Researcher: The target is the ARID domain of human AT-rich interactive domain-containing protein 1B: EPERKLWVDRYLTFMEERGSPVSSLPAVGKKPLDLFRLYVCVKEIGGLAQVNKNKKWRELATNLNVGTSSSAASSLKKQYIQYLFAFECKIE

The starting antibody Fv, numbered sequentially along each chain, is: VH: QVQLVQSGAEVKKPGSSVKVSCKASGYSFDEDVIHWVRQAPGQGLEWIGVIDLFIDRIAYNQKFKGRATITADKSTSTAYMELSSLRSEDTAVYYCARLGDNIRSPDDYSIVWGQGTLVTVSS VL: QIQLTQSPSSLSASVGDRVTITCSASSSVRLMYWYQQKPGKAPKAWIYKTSNLFSGVPSRFSGSGSGTDYTLTISSLQPEDFATYYCQQFSRGSGTFGGGTKVEIK

Computed backbone of the complex, before any changes:
């Protein structure tokens, strides 16, 4: 809960400062997407490149309860790129 | 030196379309975020939309959805904004602008505006 | 979409006056940005992240605020400060500008 709040604040601030602000609550199909959990899960695998290399998008979609199909996996990857990849690539 | 250079002024008839170009130089276009803003004579600034080239995201002001199309050509470092079904109230100076920071320098905002493109819509 | 209301829409002031411009948002925003624009020119970045002055902006300018209410203040107006000032925000997925405040010679 506190970690999530702090992360969300940092993420939203980053995207605003970038000039590319995020509207609320992206989804995969009709299922809401938890950006914090998605970010953490991708980070644990090693980032976008490692998820792609190890073909983990379908597993991630299942684990995040956004679908089990290849279509859900492809949509999740697209949403990660659109919402989280810039935050993954930031220089700290 | 970072620059955004826009295409020249245009005169258009109602019902037609206009496509304004915005050529970037002096930095990496592929990682940029380009906004489009307009200003009607004697009026304030109105945000049209944004293209984020790093993540391939485009967003529009709801007012312009269906009429505005924002695109880019990375090979020529040029962004475009096309506005269709022109009306007289679309007469304005159209700007492209970098209105936020790069992911590399979040505390040192690099704001750049193009010189503006006057679009006149007259019957 | 968040609406930004600037007050006043215009004002007349003398050199040396203290000038305060307000920007009210229809719902809470995280940060406010300010631009100065002179006739026939593109806007210039003036204040970023609510209170930080862009390089080259005189120290007589300041920005403050939070939530829905933000201000730009000029402590002692100078001749070069006669311009129109716009506030801007990027919260909630889109950017919007205030209607502008024109600062004129009295």
């Amino acid at each position: 809960e506190p970690e999530r709040k702090l992360w969300v604040d940092r993420y939203l601030t980053f995207m605003e400062e970038r000039g590319s602000p995020v509207s609320s609550l992206p989804a995969v199909g009709k299922k809401p997407l938890d950006l914090f959990r998605l970010y953490v899960c991708v980070k644990e695998i090693g980032g976008l490149a490692q998820v792609n290399k190890n073909k983990k998008w379908r597993e991630l979609a299942t684990n995040l309860n956004v679908g089990t199909s290849s279509s859900a996996a492809s949509s999740l990857k697209k949403q990660y790129i659109q919402y989280l990849f810039a935050f993954e690539c930031k220089i700290e | 030196q970072v620059q955004l250079v826009q295409s020249g002024a245009e005169v258009k008839k109602p019902g037609s379309s206009v496509k304004v170009s915005c050529k970037a130089s002096g930095y990496s276009f592929d990682e940029d975020v380009i906004h489009w803003v307009r200003q009607a004579p004697g009026q304030g600034l109105e945000w049209i939309g944004v293209i984020d080239l790093f993540i391939d995201r485009i967003a529009y002001n709801q007012k312009f959805k269906g009429r505005a199309t924002i695109t880019a050509d990375k090979s020529t470092s040029t962004a475009y904004m096309e506005l269709s079904s022109l009306r007289s109230e679309d007469t304005a100076v159209y700007y492209c602008a970098r209105l936020g920071d790069n992911i590399r320098s979040p505390d040192d905002y690099s704001i750049v505006w193009g010189q503006g493109t006057l679009v006149t819509v007259s019957s | 979409q968040i609406q930004l209301t600037q007050s006043p829409s215009s004002l007349s002031a003398s050199v040396g006056d203290r000038v305060t411009i307000t920007c009210s948002a229809s719902s809470s925003v995280r940060l406010m940005y300010w631009y100065q624009q002179k006739p026939g020119k593109a806007p210039k970045a003036w204040i970023y992240k609510t209170s930080n002055l862009f390089s080259g902006v005189p120290s007589r300018f300041s920005g403050s605020g939070s939530g829905t209410d933000y201000t730009l203040t000029i402590s002692s107006l100078q001749p070069e400060d006669f311009a129109t000032y716009y506030c801007q925000q990027f919260s909630r997925g889109s950017g919007t500008f205030g209607g502008g405040t024109k600062v004129e010679i009295k």

Modeller: All structures and outcomes here are computed predictions, not measurements, and real binding may differ.

Researcher: Assess whether heavy R57K + light S94T damages binding.

Modeller: It does; predicted binding suffers. Heavy Arg57 in CDR-H2 hydrogen-bonds to target Ser20 and Pro21, while light Ser94 in CDR-L3 grazes that proline. The mutant has no reliable pose, and neither substitution can be blamed individually.

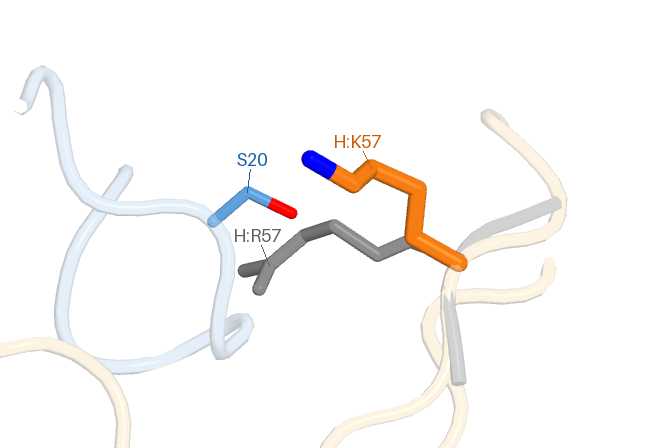
Heavy R57K near target Ser20, with the old side chain gray, the new one orange and the target's residues blue. The close-ups each come from a single predicted structure, whose polar contacts are dashed; some don't hold up in repeat predictions, and the text doesn't count them.

Researcher: Any binding benefit from heavy H35Y?

Modeller: Yes, a slight predicted benefit, making this the running best. In CDR-H1, histidine hydrogen-bonds to the backbone of target Gly19. Tyrosine bonds to the backbone of target Glu17 instead, perhaps through its longer reach.

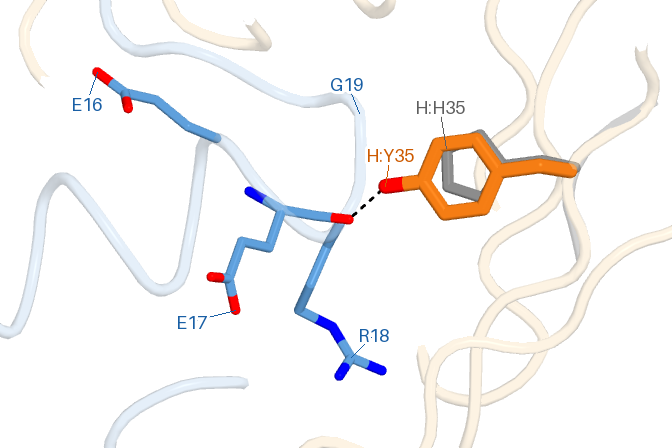
Heavy H35Y beside target Glu16 through Gly19.

Researcher: Does heavy E31Q+Y35R weaken binding?

Modeller: No, it strengthens modelled binding, and both substitutions carry forward. Heavy Arg35 hydrogen-bonds to the target backbone at Glu16 as well as Glu17, plausibly because arginine offers several donors. Heavy Gln31 keeps a backbone bond to target Arg18 but loses one to Lys90. Either substitution could contribute.

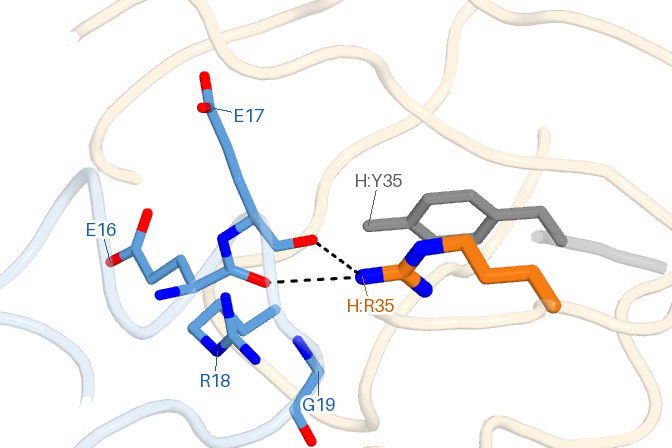
Heavy Y35R beside target Glu16 through Gly19.

Researcher: Would heavy L99D make a stronger or a weaker candidate?

Modeller: Far weaker, by prediction. This CDR-H3 leucine rests against target Glu17, and the mutant cannot be placed confidently. Aspartate probably replaces a nonpolar contact with repulsion between two acids.

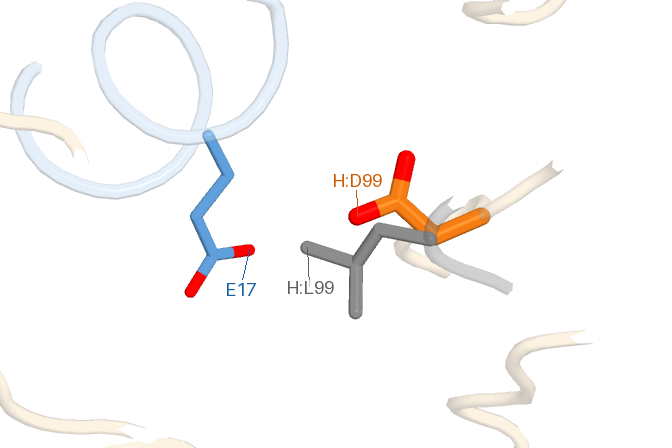
Heavy L99D near target Glu17.

Researcher: Would ordering light S94Q give me a better binder than I have now?

Modeller: No, a much worse one is expected. Serine skims target Gly19, and glutamine merely skims target Pro21. Heavy Arg35 loses its bond to target Glu16, but other bonds form, so the contacts don't readily explain so large a drop.

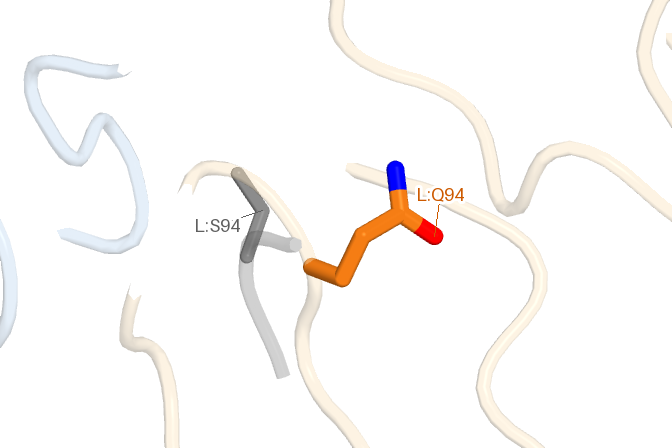
Light S94Q, with no target residue close enough to draw.

Researcher: Assess whether heavy F54V+Y109K damages binding.

Modeller: It doesn't; predicted binding is stable, and the running best stays. Heavy Val54 in CDR-H2 still meets target Phe85, Ala86 and Cys89. Heavy Lys109 gives up tyrosine's packing and hydrogen bond with target Glu17, but heavy Asn102 gains a bond there, possibly compensating.

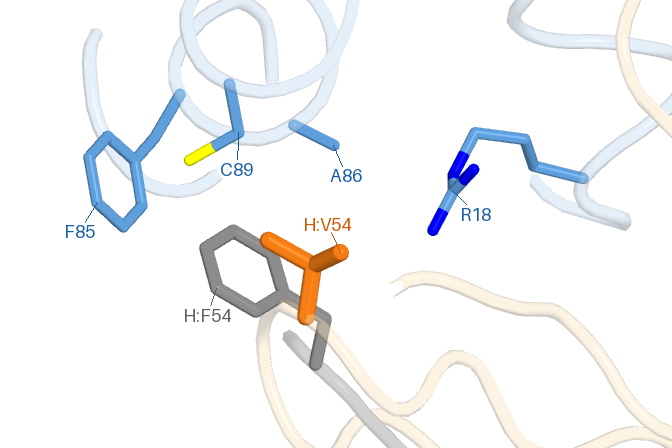
Heavy F54V with target Arg18, Phe85, Ala86 and Cys89.

Researcher: Any benefit from heavy R35H?

Modeller: None. It's a predicted liability. Histidine keeps the bond to the target backbone at Glu17 but loses the one at Glu16. This isolates arginine's value, suggesting that its length and positive charge suit this acidic helix end.

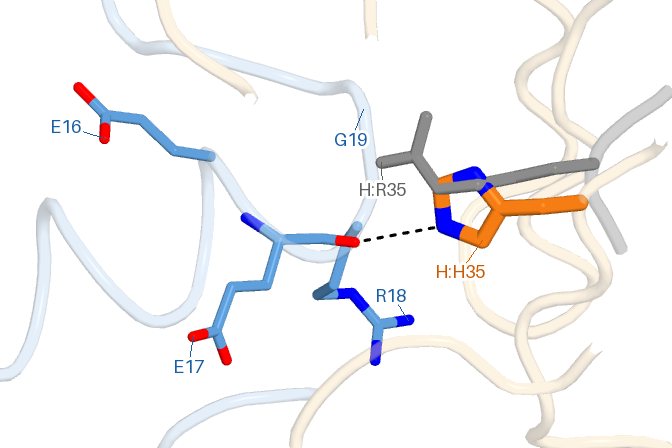
Heavy R35H beside target Glu16 through Gly19.

Researcher: Does heavy R35E+D101W weaken binding?

Modeller: Yes, severely in the prediction, leaving no trustworthy pose. Glutamate cannot donate arginine's hydrogen bonds to the target backbone, and tryptophan cannot keep the salt bridge from heavy Asp101 to target Lys90. Either loss could matter.

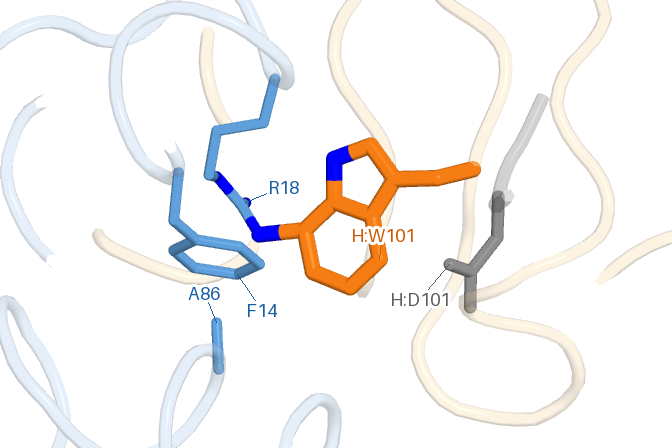
Heavy D101W near target Phe14, Arg18 and Ala86.

Researcher: Would heavy Q31Y + light S91F be a stronger or a weaker candidate?

Modeller: Neither; it is modelled as equivalent and isn't kept. Heavy Tyr31 retains the backbone bond to target Arg18. Light Phe91 loses serine's hydrogen bond to target Glu16, perhaps offset by a new salt bridge from heavy Asp101 to target Arg18.

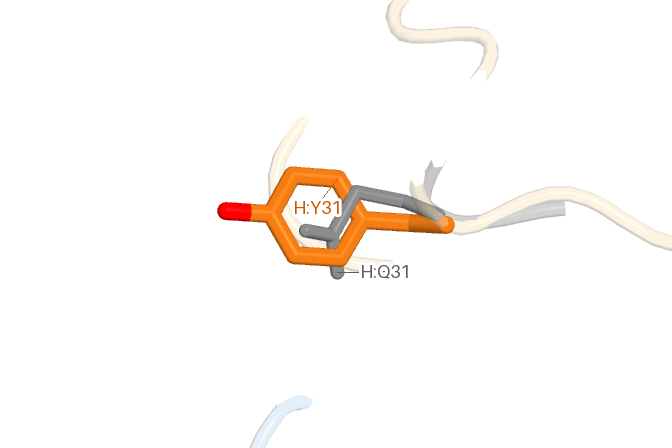
Heavy Q31Y, with no target residue close enough to draw.

Researcher: Would ordering heavy R104V give me a better binder?

Modeller: No, an equivalent one is expected, so arginine stays. From CDR-H3, it hydrogen-bonds to the backbone of target Cys89 and Lys90, whereas valine makes no lasting contact. Heavy Asn102 picks up a backbone bond with target Lys90, so the loop may compensate.

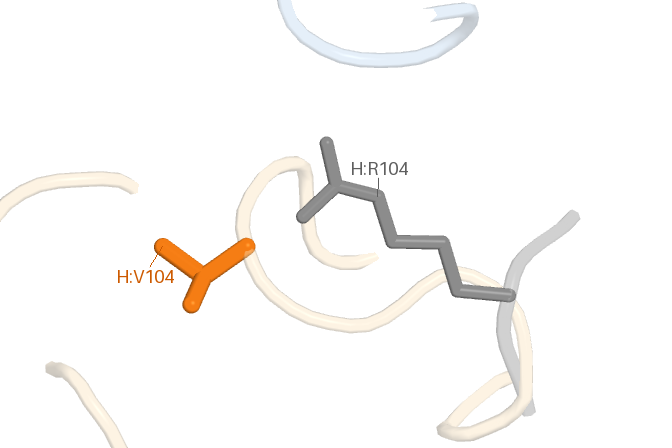
Heavy R104V, with no target residue close enough to draw.

Researcher: Assess whether heavy D32Y damages binding.

Modeller: It does; computed binding suffers. This CDR-H1 aspartate only brushes target Arg18, as tyrosine does target Lys90. The harm may be indirect, with the bulky ring disturbing its neighbours: heavy Arg35 loses its bond to target Glu16, and heavy Arg57 its bond to target Ser20.

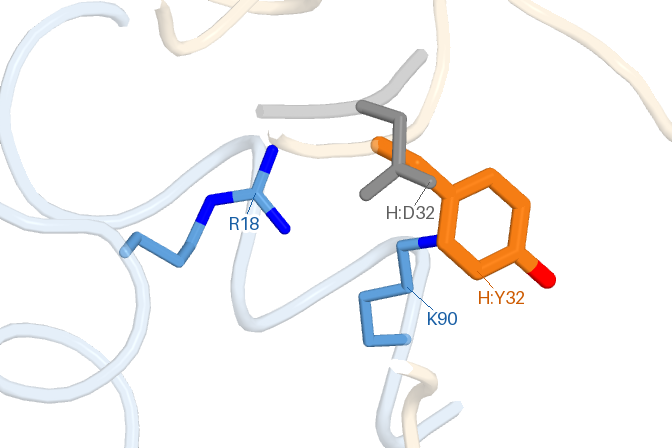
Heavy D32Y near target Arg18 and Lys90.

Researcher: Any benefit from heavy D52Q + light R30K?

Modeller: None. It's a major predicted liability, with no dependable pose. Heavy Asp52 forms a salt bridge with target Arg18, which neutral glutamine cannot. Light Arg30 in CDR-L1 bridges target Asp9 and Glu16 and hydrogen-bonds to Thr13, a network lysine may struggle to span. The two effects can't be separated.

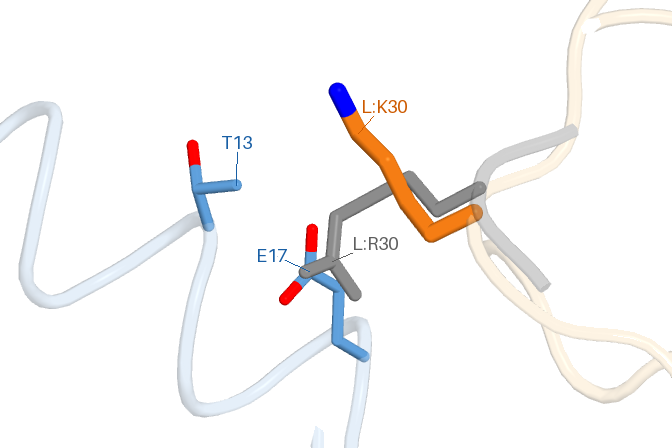
Light R30K near target Thr13 and Glu17.

Researcher: Does heavy R35H + light S94P weaken binding?

Modeller: Yes, predicted binding falls sharply, and the pose is uncertain. Heavy Arg35 no longer holds the target backbone, but that substitution alone costs less. Proline, replacing a serine that skims target Gly19, therefore seems to add harm, perhaps by constraining CDR-L3.

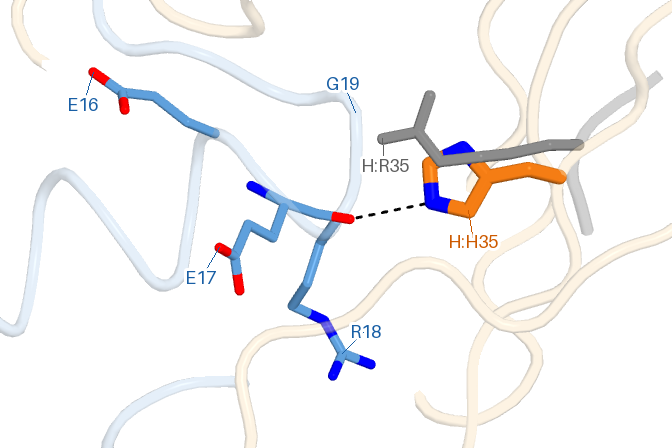
Heavy R35H beside target Glu16 through Gly19.

Researcher: Would heavy R57N + light S94L be a stronger or a weaker candidate?

Modeller: Stronger, by prediction, and it becomes the running best. Heavy Asn57 preserves the hydrogen bond to target Ser20 with a shorter side chain. Light Leu94 lies against target Gly19 and Pro21, where serine made little contact. Covering this loop with a nonpolar group plausibly helps, though neither substitution is isolated.

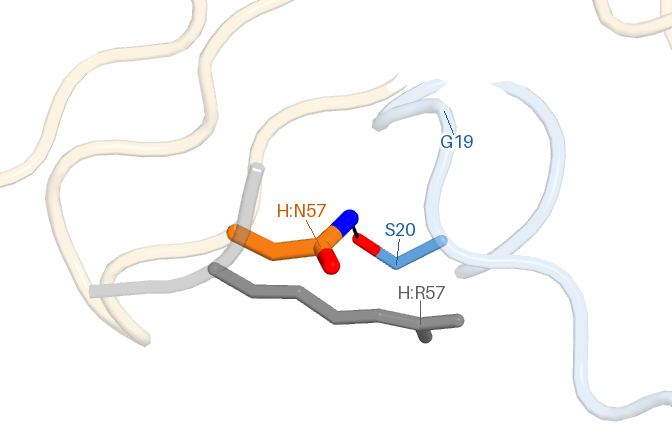
Heavy R57N near target Gly19 and Ser20.

Researcher: Would ordering heavy L99I+P106D give me a better binder?

Modeller: No, an equivalent one is predicted, so neither is kept. Heavy Ile99 shifts leucine's packing from target Arg18 to Glu17 while staying hydrophobic. Heavy Asp106 loses proline's packing against target Arg10 and only grazes Ile91, with no evident net cost.

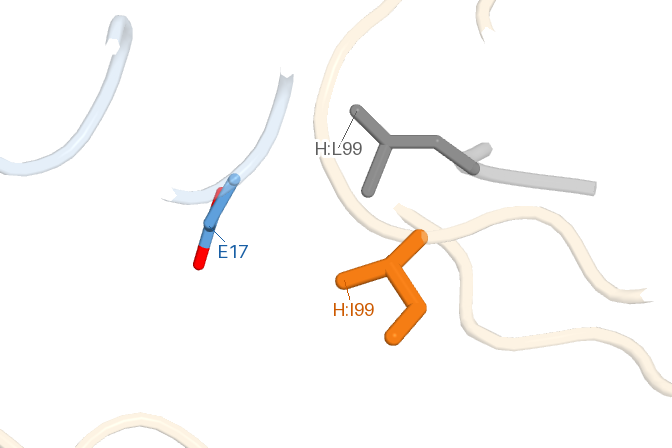
Heavy L99I near target Glu17.

Researcher: Assess whether heavy Q31Y+F54V damages binding.

Modeller: It does; modelled binding suffers. Heavy Tyr31 replaces a marginally engaged glutamine and settles against target Cys89, which heavy Val54 no longer reaches. Heavy Asp101 also loses its salt bridge to target Lys90. Each substitution appears in an earlier neutral pair, so their effects seem to depend on context.

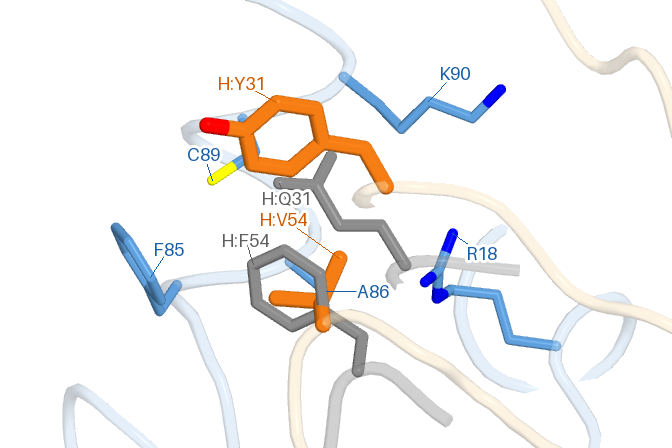
Heavy Q31Y+F54V with target Arg18, Phe85, Ala86, Cys89 and Lys90.

Researcher: Which design is best overall?

Modeller: The one with heavy E31Q+H35R+R57N + light S94L. It is predicted to bind far better than the start, with moderate confidence in its interface. Its sequence is: VH: QVQLVQSGAEVKKPGSSVKVSCKASGYSFDQDVIRWVRQAPGQGLEWIGVIDLFIDNIAYNQKFKGRATITADKSTSTAYMELSSLRSEDTAVYYCARLGDNIRSPDDYSIVWGQGTLVTVSS VL: QIQLTQSPSSLSASVGDRVTITCSASSSVRLMYWYQQKPGKAPKAWIYKTSNLFSGVPSRFSGSGSGTDYTLTISSLQPEDFATYYCQQFSRGLGTFGGGTKVEIK

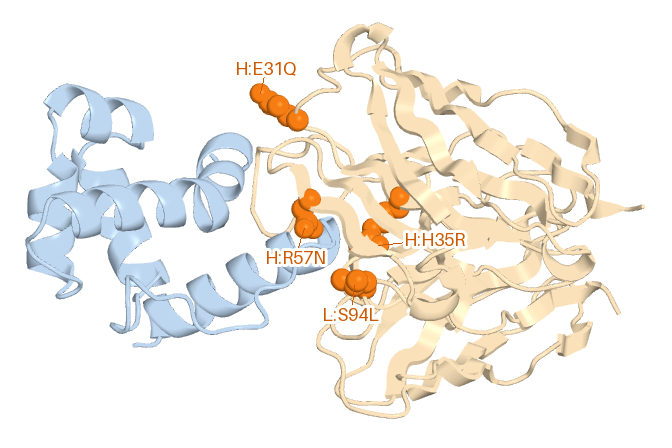
The final complex, with the target pale blue, the binder pale orange and side chains that differ from the start as orange spheres.

Researcher: What does this target want from a binder?

Modeller: The predictions favor positive charges and hydrogen-bond donors along the target's acidic helix. Arginine at heavy 35, holding the backbone of target Glu16 and Glu17, has the most direct support. Light Arg30 pairs with target Asp9 and Glu16, while light Lys49 and Tyr33 engage target Glu17. The target's basic residues take acidic partners: heavy Asp52, Asp101 and Asp107 meet target Arg18, Lys90 and Arg10, respectively.

They also favor a hydrophobic side chain at heavy 99, and heavy Asn57 together with light Leu94 on the target's Gly19 to Pro21 loop. Heavy Phe54 covers target Phe85, Ala86 and Cys89, and looks a safer choice than valine.

They argue against aspartate at heavy 99, tyrosine at heavy 32, a return to histidine at heavy 35, and glutamine or probably proline at light 94. Heavy R35E+D101W, heavy D52Q + light R30K and heavy R57K + light S94T are disfavored as pairs. Contacts alone are an imperfect guide: heavy Arg104 looks well engaged yet seems replaceable, while the lightly touching heavy Asp32 and light Ser94 sit at sensitive positions.